Researcher: Our target is a plant protein from the Malvoideae that contains an O-methyltransferase dimerisation domain, and the binder is a 64-residue minibinder.

The target sequence, possibly just one domain, is: MSSQQSTTKEEEDCLRAIQYATSTVLPFALKAAVDLDLFEIIAKSGPGSMVSAAEIVSKLPAKNPNAPEIIDRILRFLTAHSVLDCKLVTDEDGNTTRLYGIASIGRYFAQNEDGISLVPMLHMTVDRHMIECWLAFFSCDSLYHISGHLFRSFQKY

The starting binder is: NKKKERMKRIKKLVKKYEKLQKKTIKAGKENEEKPSEEIAEEIARLAAQLLSVLDELEEIRKQS

In silico complex, binder last:
């Protein structure tokens, strides 16, 4: 293998492996957005449905002084994963503001009248019992024992 | 047409996956409260069925 091929493929493989190892993060970010009603707030907030983080936060019953930072981090993460769209607008004073809108992928996590909603699937995906099911199903012990160990794993003993 | 049939198939698989998720969560709660080998085996069968649905969804994605 040439050093050039190894460098490019190695980098691509590493980044892809990182994505596999961190793939649990996106469902929890989506759950947070759904539970905080962010998609509905964006969808209802104006013509073209592009709104600032400040407008989104103003519509939440937030008591945490860190809420704007937390919401902004969720919005930025979802934008990076193409769930939201983001554009920059500049006011008369030269100040730049990010506006967020629901991307085509994001529509599956908002209410829509004629389409499919994946919110029920998402909520069940992150449910503790569902997660425990996957942990038990893929345990090394279930590979080396007949069905009794899978039974034992779910018995918490 | 072909696109309409694909989306109909995806929607059907989503509903199937959600039904299996509900059954799995219910069985998991029952097993937590009153553990049994029978329920644990049912959960394993449900997990296998969930994986089968995910395999089918992945095959559809690869065709796009």

Where do they meet?

Modeller: The binder's two helices lie against a mostly helical stretch of the target, roughly Ile116 to Phe138. It includes Met121, Met124 and Met130, followed by Cys133, Trp134 and Phe137. All the structures and outcomes we discuss are computed predictions about the interface, and none is measured.

Researcher: Each variant is compared with the template, meaning the best design so far. In what direction, if any, would K29T+A40Y move predicted binding?

Modeller: Downward. In the template, binder Lys29 rests against target His129, while binder Ala40 has no consistent partner. The variant has no reliable placement on the target. Shortening the lysine or adding a bulky ring could be responsible, but the two can't be separated.

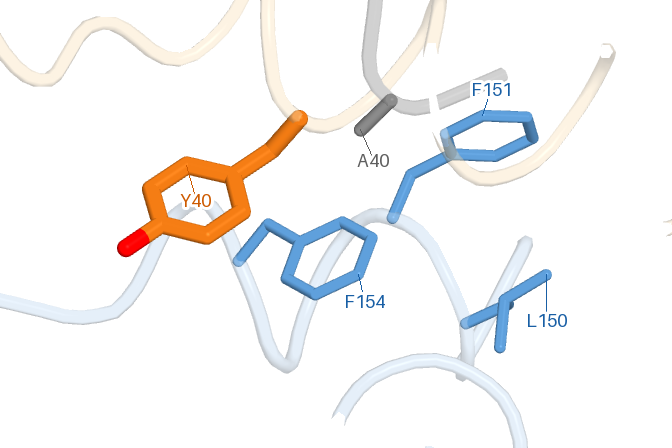
A40Y near target Leu150, Phe151 and Phe154, with the old side chain gray, the new one orange and target residues blue. Each close-up shows one of several predicted models, with close polar atoms joined by dashes; a bond that most other predictions lack is treated as absent in the text.

Researcher: True or false: with Q21L, the binder is predicted to bind less well than the template.

Modeller: True, and by a wide margin. Gln21, in the binder's first helix, lies against target Met121, Met124 and Met130, and hydrogen-bonds to Thr125 and the Met121 backbone. Leucine can make neither bond, and the variant's position becomes uncertain. Those bonds probably anchor the helix.

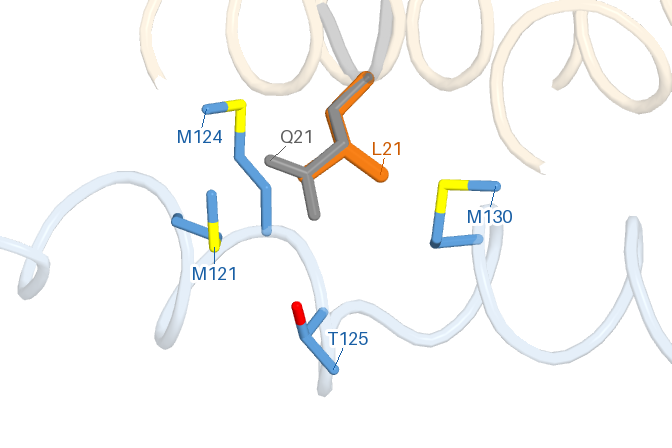
Q21L laid onto the earlier pose, with target Met121, Met124, Thr125 and Met130.

Researcher: If we make E41D, do we lose predicted affinity?

Modeller: Yes, it falls sharply, and no dependable pose emerges. Glu41, in the binder's second helix, has no lasting target contact, so contacts don't explain this. Aspartate is less suited to helices, which might matter.

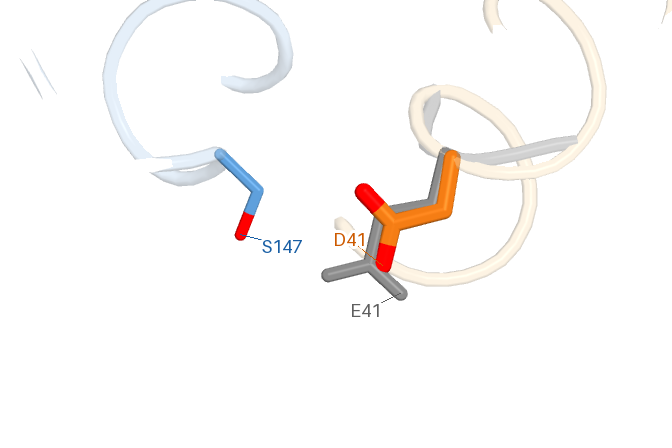
E41D laid onto the earlier pose, with target Ser147.

Researcher: Verdict on I25N?

Modeller: Strongly detrimental in the prediction. Binder Ile25 sits against target Met124, Asp127 and Met130, and with asparagine the binder has no clear placement. A small polar amide is probably a poor substitute for a hydrocarbon between methionines.

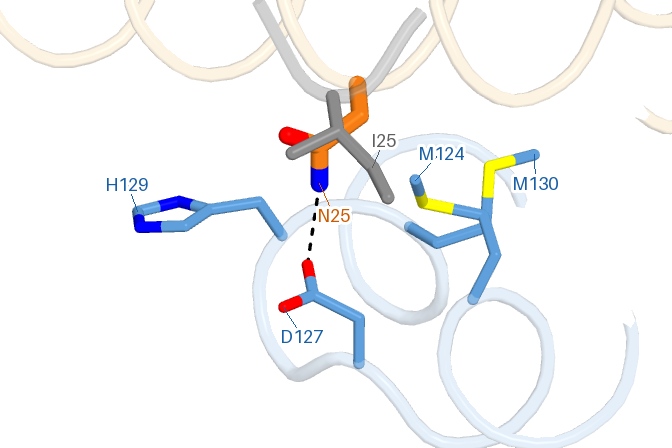
I25N with target Met124, Asp127, His129 and Met130.

Researcher: Would E18Q tighten or loosen the modelled grip on the target?

Modeller: Tighten it, so this variant becomes the template. Binder residue 18 touches target Met121 and Met124 both before and after. Glutamine keeps the shape but drops the charge, which plausibly suits these nonpolar neighbours.

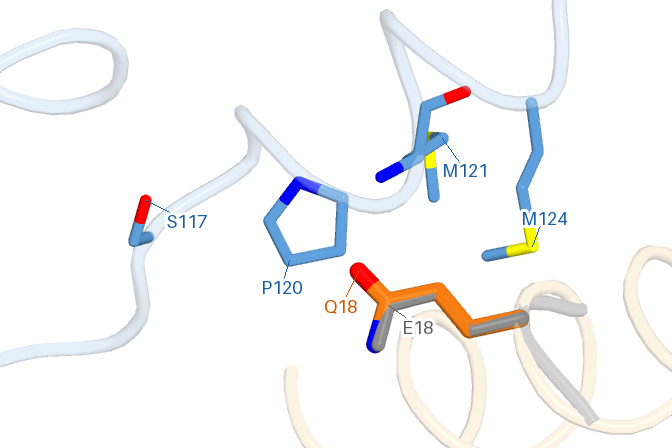
E18Q with target Ser117, Pro120, Met121 and Met124.

Researcher: Which way, if any, would L50M shift computed binding?

Modeller: Neither way, so the template stands. Methionine at this second-helix position meets target Met130 and Trp134, just as leucine does. Small additions appear elsewhere, binder Ile25 with Met130 and binder Ala48 with Phe137, without an evident benefit.

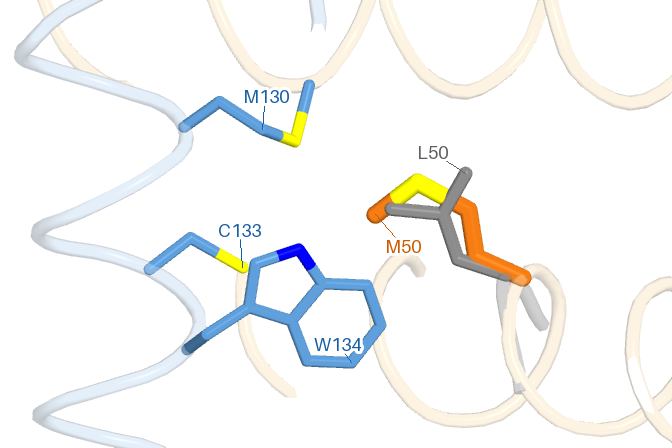
L50M with target Met130, Cys133 and Trp134.

Researcher: True or false: A44K leaves the binder with weaker predicted binding than the template.

Modeller: False; it is predicted to bind far better, and A44K joins the template. Binder Ala44 rests on target Phe137, whereas lysine only grazes it, and binder Ile25 picks up contact with target Met130. That hardly explains so large a gain. Lysine might help through charge or by steadying the second helix, but this is conjecture.

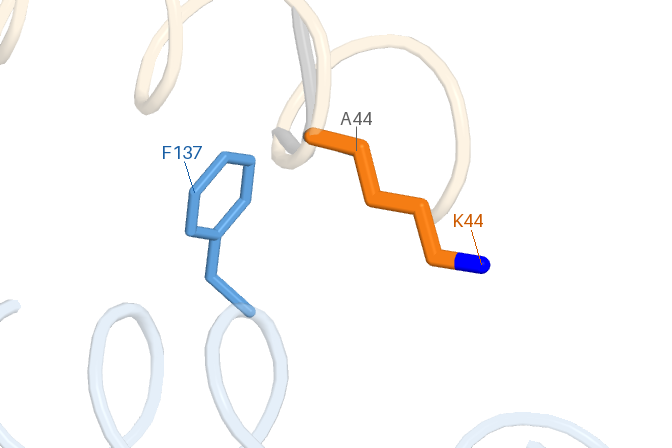
A44K beside target Phe137, with the old binder laid onto the new pose.

Researcher: If we make A47L+L50M, does predicted affinity suffer?

Modeller: No, it rises, and both mutations are carried forward. Binder Ala47 touches only target Phe137, while leucine also reaches Cys133 and Trp134. Binder residue 50, which in this template touches just Trp134, adds Met130 as methionine. Binder Lys44 settles against Phe137, although binder Glu32 comes near the like-charged target Glu132. Fuller coverage of the hydrophobic patch probably helps. L50M alone is neutral on the earlier template, which points toward Leu47, but the two may cooperate.

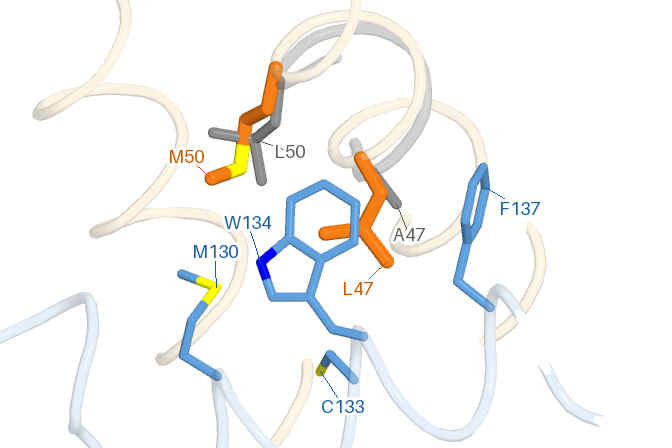
A47L+L50M with target Met130, Cys133, Trp134 and Phe137.

Researcher: What is the verdict on Q21V+L47F?

Modeller: Predicted to be very detrimental, with no trustworthy pose. Valine cannot make the hydrogen bonds of binder Gln21, and phenylalanine may crowd the space Leu47 fills against target Cys133, Trp134 and Phe137. The first fits what Q21L shows, but neither mutation can be blamed alone.

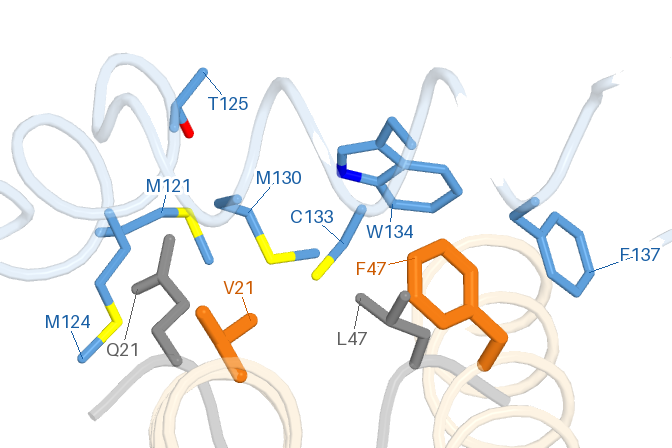
Q21V+L47F with target Met121, Met124, Thr125, Met130, Cys133, Trp134 and Phe137.

Researcher: Would T24S make the predicted hold tighter or looser?

Modeller: Looser. Thr24, in the binder's first helix, touches target Met130 and Cys133, and serine keeps only Met130. Binder Leu47 gains contact with Met130, apparently without compensating. Threonine's methyl group seems to fill useful space.

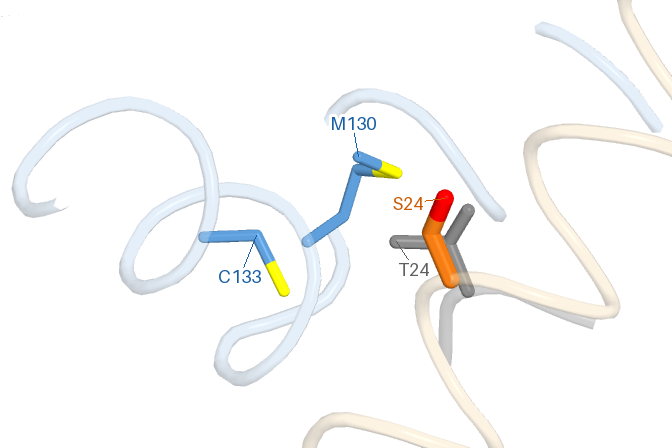
T24S with target Met130 and Cys133.

Researcher: In what direction, if any, does Q18M take binding?

Modeller: Predicted binding stays put, and we keep glutamine. Methionine preserves the contacts with target Met121 and Met124 and adds Pro120, but the extra hydrophobic contact brings no clear advantage.

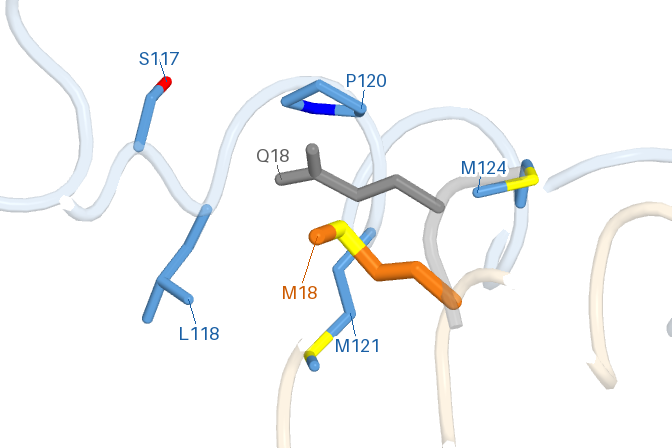
Q18M with target Ser117, Leu118, Pro120, Met121 and Met124.

Researcher: True or false: with Y17F, modelled binding falls below the template's.

Modeller: False; it is expected to bind about as well, and the template is unchanged. Either ring at binder position 17 lies against target Met121, so the tyrosine hydroxyl appears dispensable.

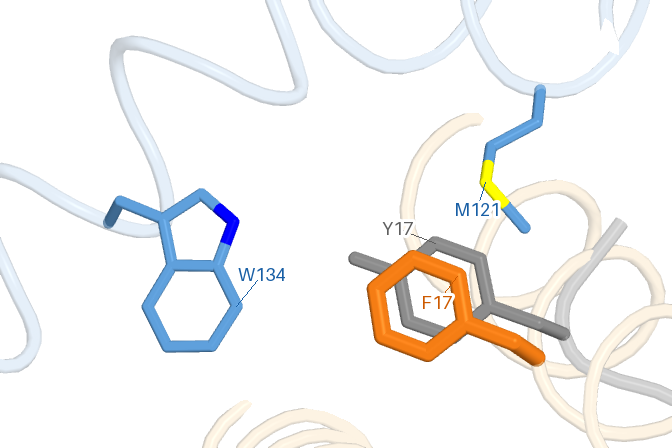
Y17F with target Met121 and Trp134.

Researcher: Do we give up computed affinity with E32P?

Modeller: Yes, a great deal. Binder Glu32, late in the first helix, hydrogen-bonds to target His129 despite being near Glu132. Proline holds no regular contact with the target. It also lacks a backbone amide hydrogen, so it may distort the helix as well as removing the bond.

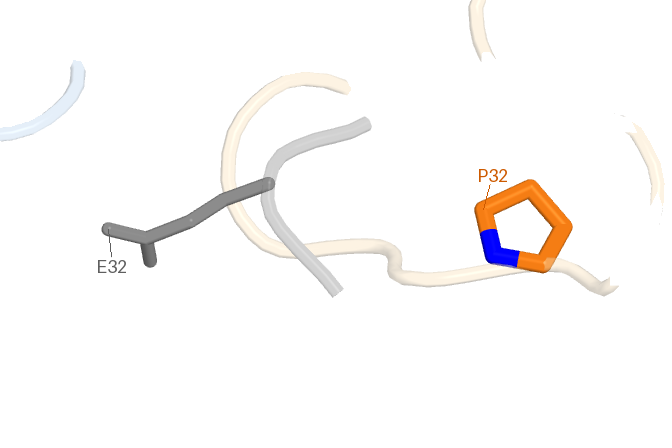
E32P, with the old binder laid onto the new pose and no target residue near enough to draw.

Researcher: Your verdict on Q18I?

Modeller: Neutral in the prediction, so Gln18 stays. Isoleucine touches the same target Met121 and Met124. Three quite different uncharged residues fare alike here and only glutamate lags, suggesting that losing the negative charge matters more than shape.

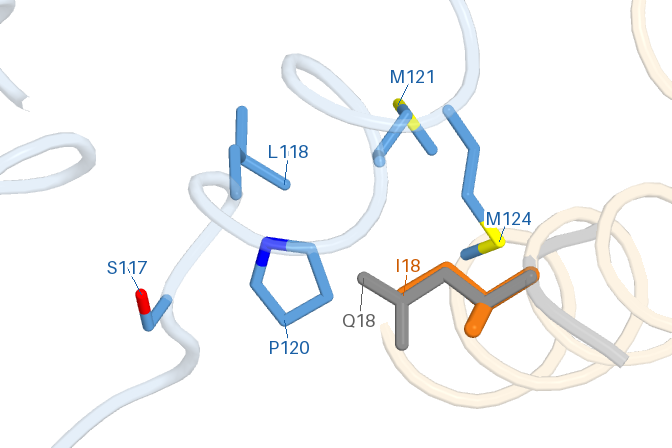
Q18I with target Ser117, Leu118, Pro120, Met121 and Met124.

Researcher: Would E30Q strengthen or weaken the modelled grip?

Modeller: Neither, likely, and it isn't adopted. Binder residue 30 is in the first helix but has no persistent target contact in either form. Removing a charge evidently doesn't help everywhere.

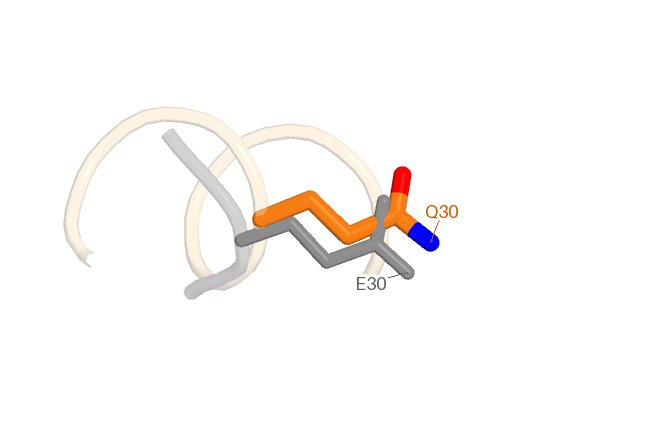
E30Q, with no target residue near enough to draw.

Researcher: Where would I43S send predicted binding?

Modeller: Steeply downward. Ile43, in the binder's second helix, sits against target Cys133, which serine scarcely reaches. The small polar side chain probably leaves a gap, and may also weaken the packing between the binder's own helices.

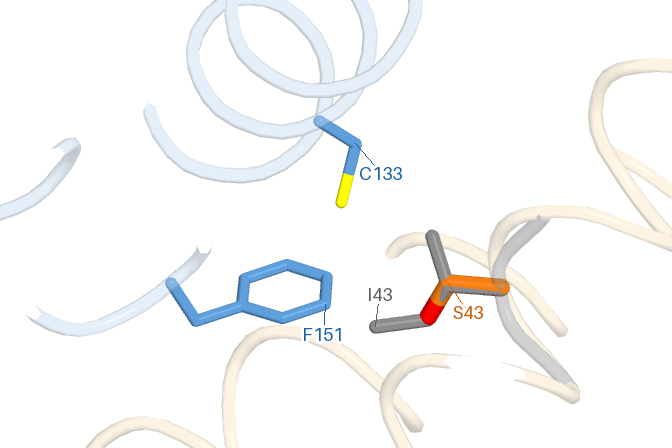
I43S with target Cys133 and Phe151, the old binder laid onto the new pose.

Researcher: True or false: L47E is predicted to bind less well than the template.

Modeller: True. Glutamate keeps leucine's contacts with target Cys133, Trp134 and Phe137, and even hydrogen-bonds to the Trp134 backbone, while binder Lys44 loses Phe137. Putting a charge on this hydrophobic patch probably costs more than the bond returns.

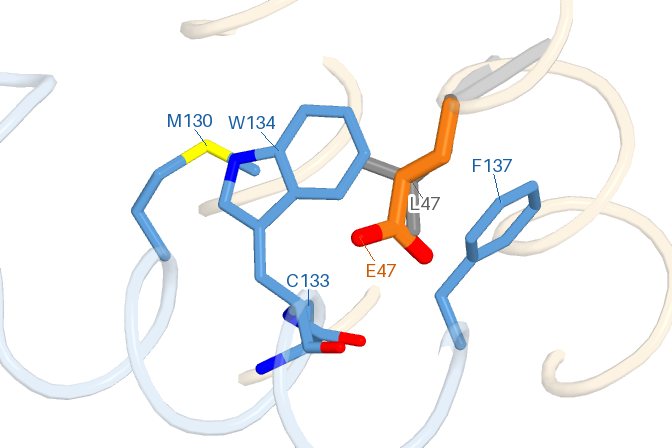
L47E with target Met130, Cys133, Trp134 and Phe137.

Researcher: If we make L51Y, is any affinity lost?

Modeller: Yes, predicted affinity drops. Binder Leu51 nestles against target Trp134, Phe137 and Phe138. Tyrosine only brushes Trp134, and binder Lys44 loses Phe137 too. The long, rigid side chain seems to fit this aromatic cluster less well than leucine.

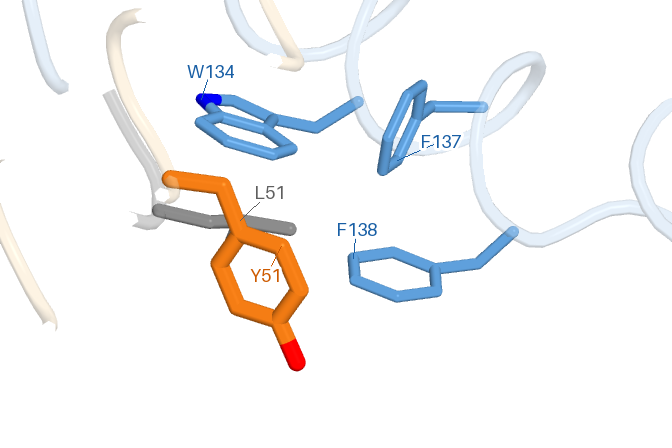
L51Y with target Trp134, Phe137 and Phe138.

Researcher: And the verdict on E32N?

Modeller: Detrimental to predicted binding, though less so than proline. Asparagine removes the like-charge pairing with target Glu132 but also loses the hydrogen bond to His129, making only glancing contact with those two and Tyr157. Both replacements lose that bond, which suggests it outweighs the repulsion.

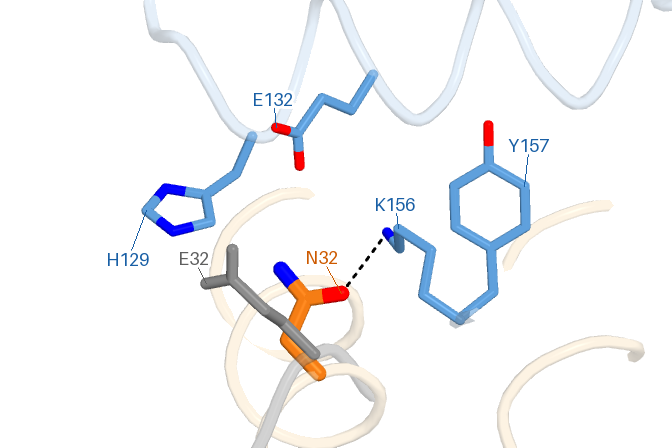
E32N with target His129, Glu132, Lys156 and Tyr157.

Researcher: Which design comes out best overall?

Modeller: The one carrying E18Q+A44K+A47L+L50M. It is predicted to bind far better than the start, and its interface is modelled with confidence.

Its sequence is: NKKKERMKRIKKLVKKYQKLQKKTIKAGKENEEKPSEEIAEEIKRLLAQMLSVLDELEEIRKQS

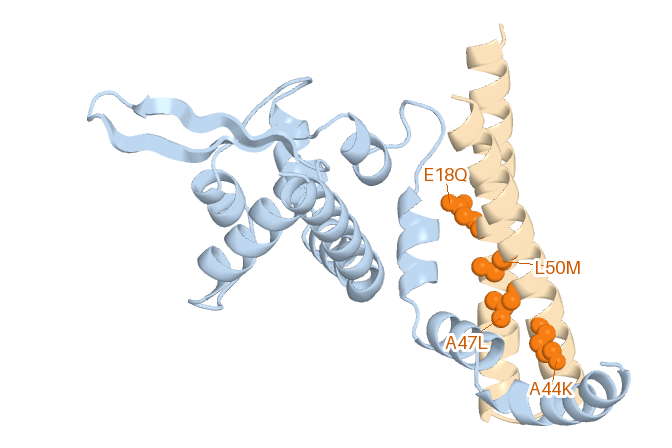
The final complex, with the target pale blue, the binder pale orange and the side chains that differ from the start as orange spheres.

Researcher: So what does this target want from a binder?

Modeller: The predictions favor hydrophobic coverage held in place by a few hydrogen bonds. On the binder's first helix, they favor Gln21 bonding to target Thr125 and the Met121 backbone, and Glu32 bonding to target His129. Binder Thr24 and Ile25 supply nonpolar contact around target Met130. Binder position 18 does best uncharged, and position 17 accepts either tyrosine or phenylalanine.

On the second helix, they favor Ile43, Leu47 and Leu51, with leucine or methionine at 50, covering the target's Met130, Cys133, Trp134, Phe137 and Phe138. They also favor Lys44 and the original Glu41, for reasons the contacts leave unclear.

They argue against trading binder Gln21 for a hydrocarbon, shortening Glu32 or making it proline, and shrinking positions 24, 25 or 43 to small polar residues. Negative charge at 18 or 47 and tyrosine at 51 are also best avoided.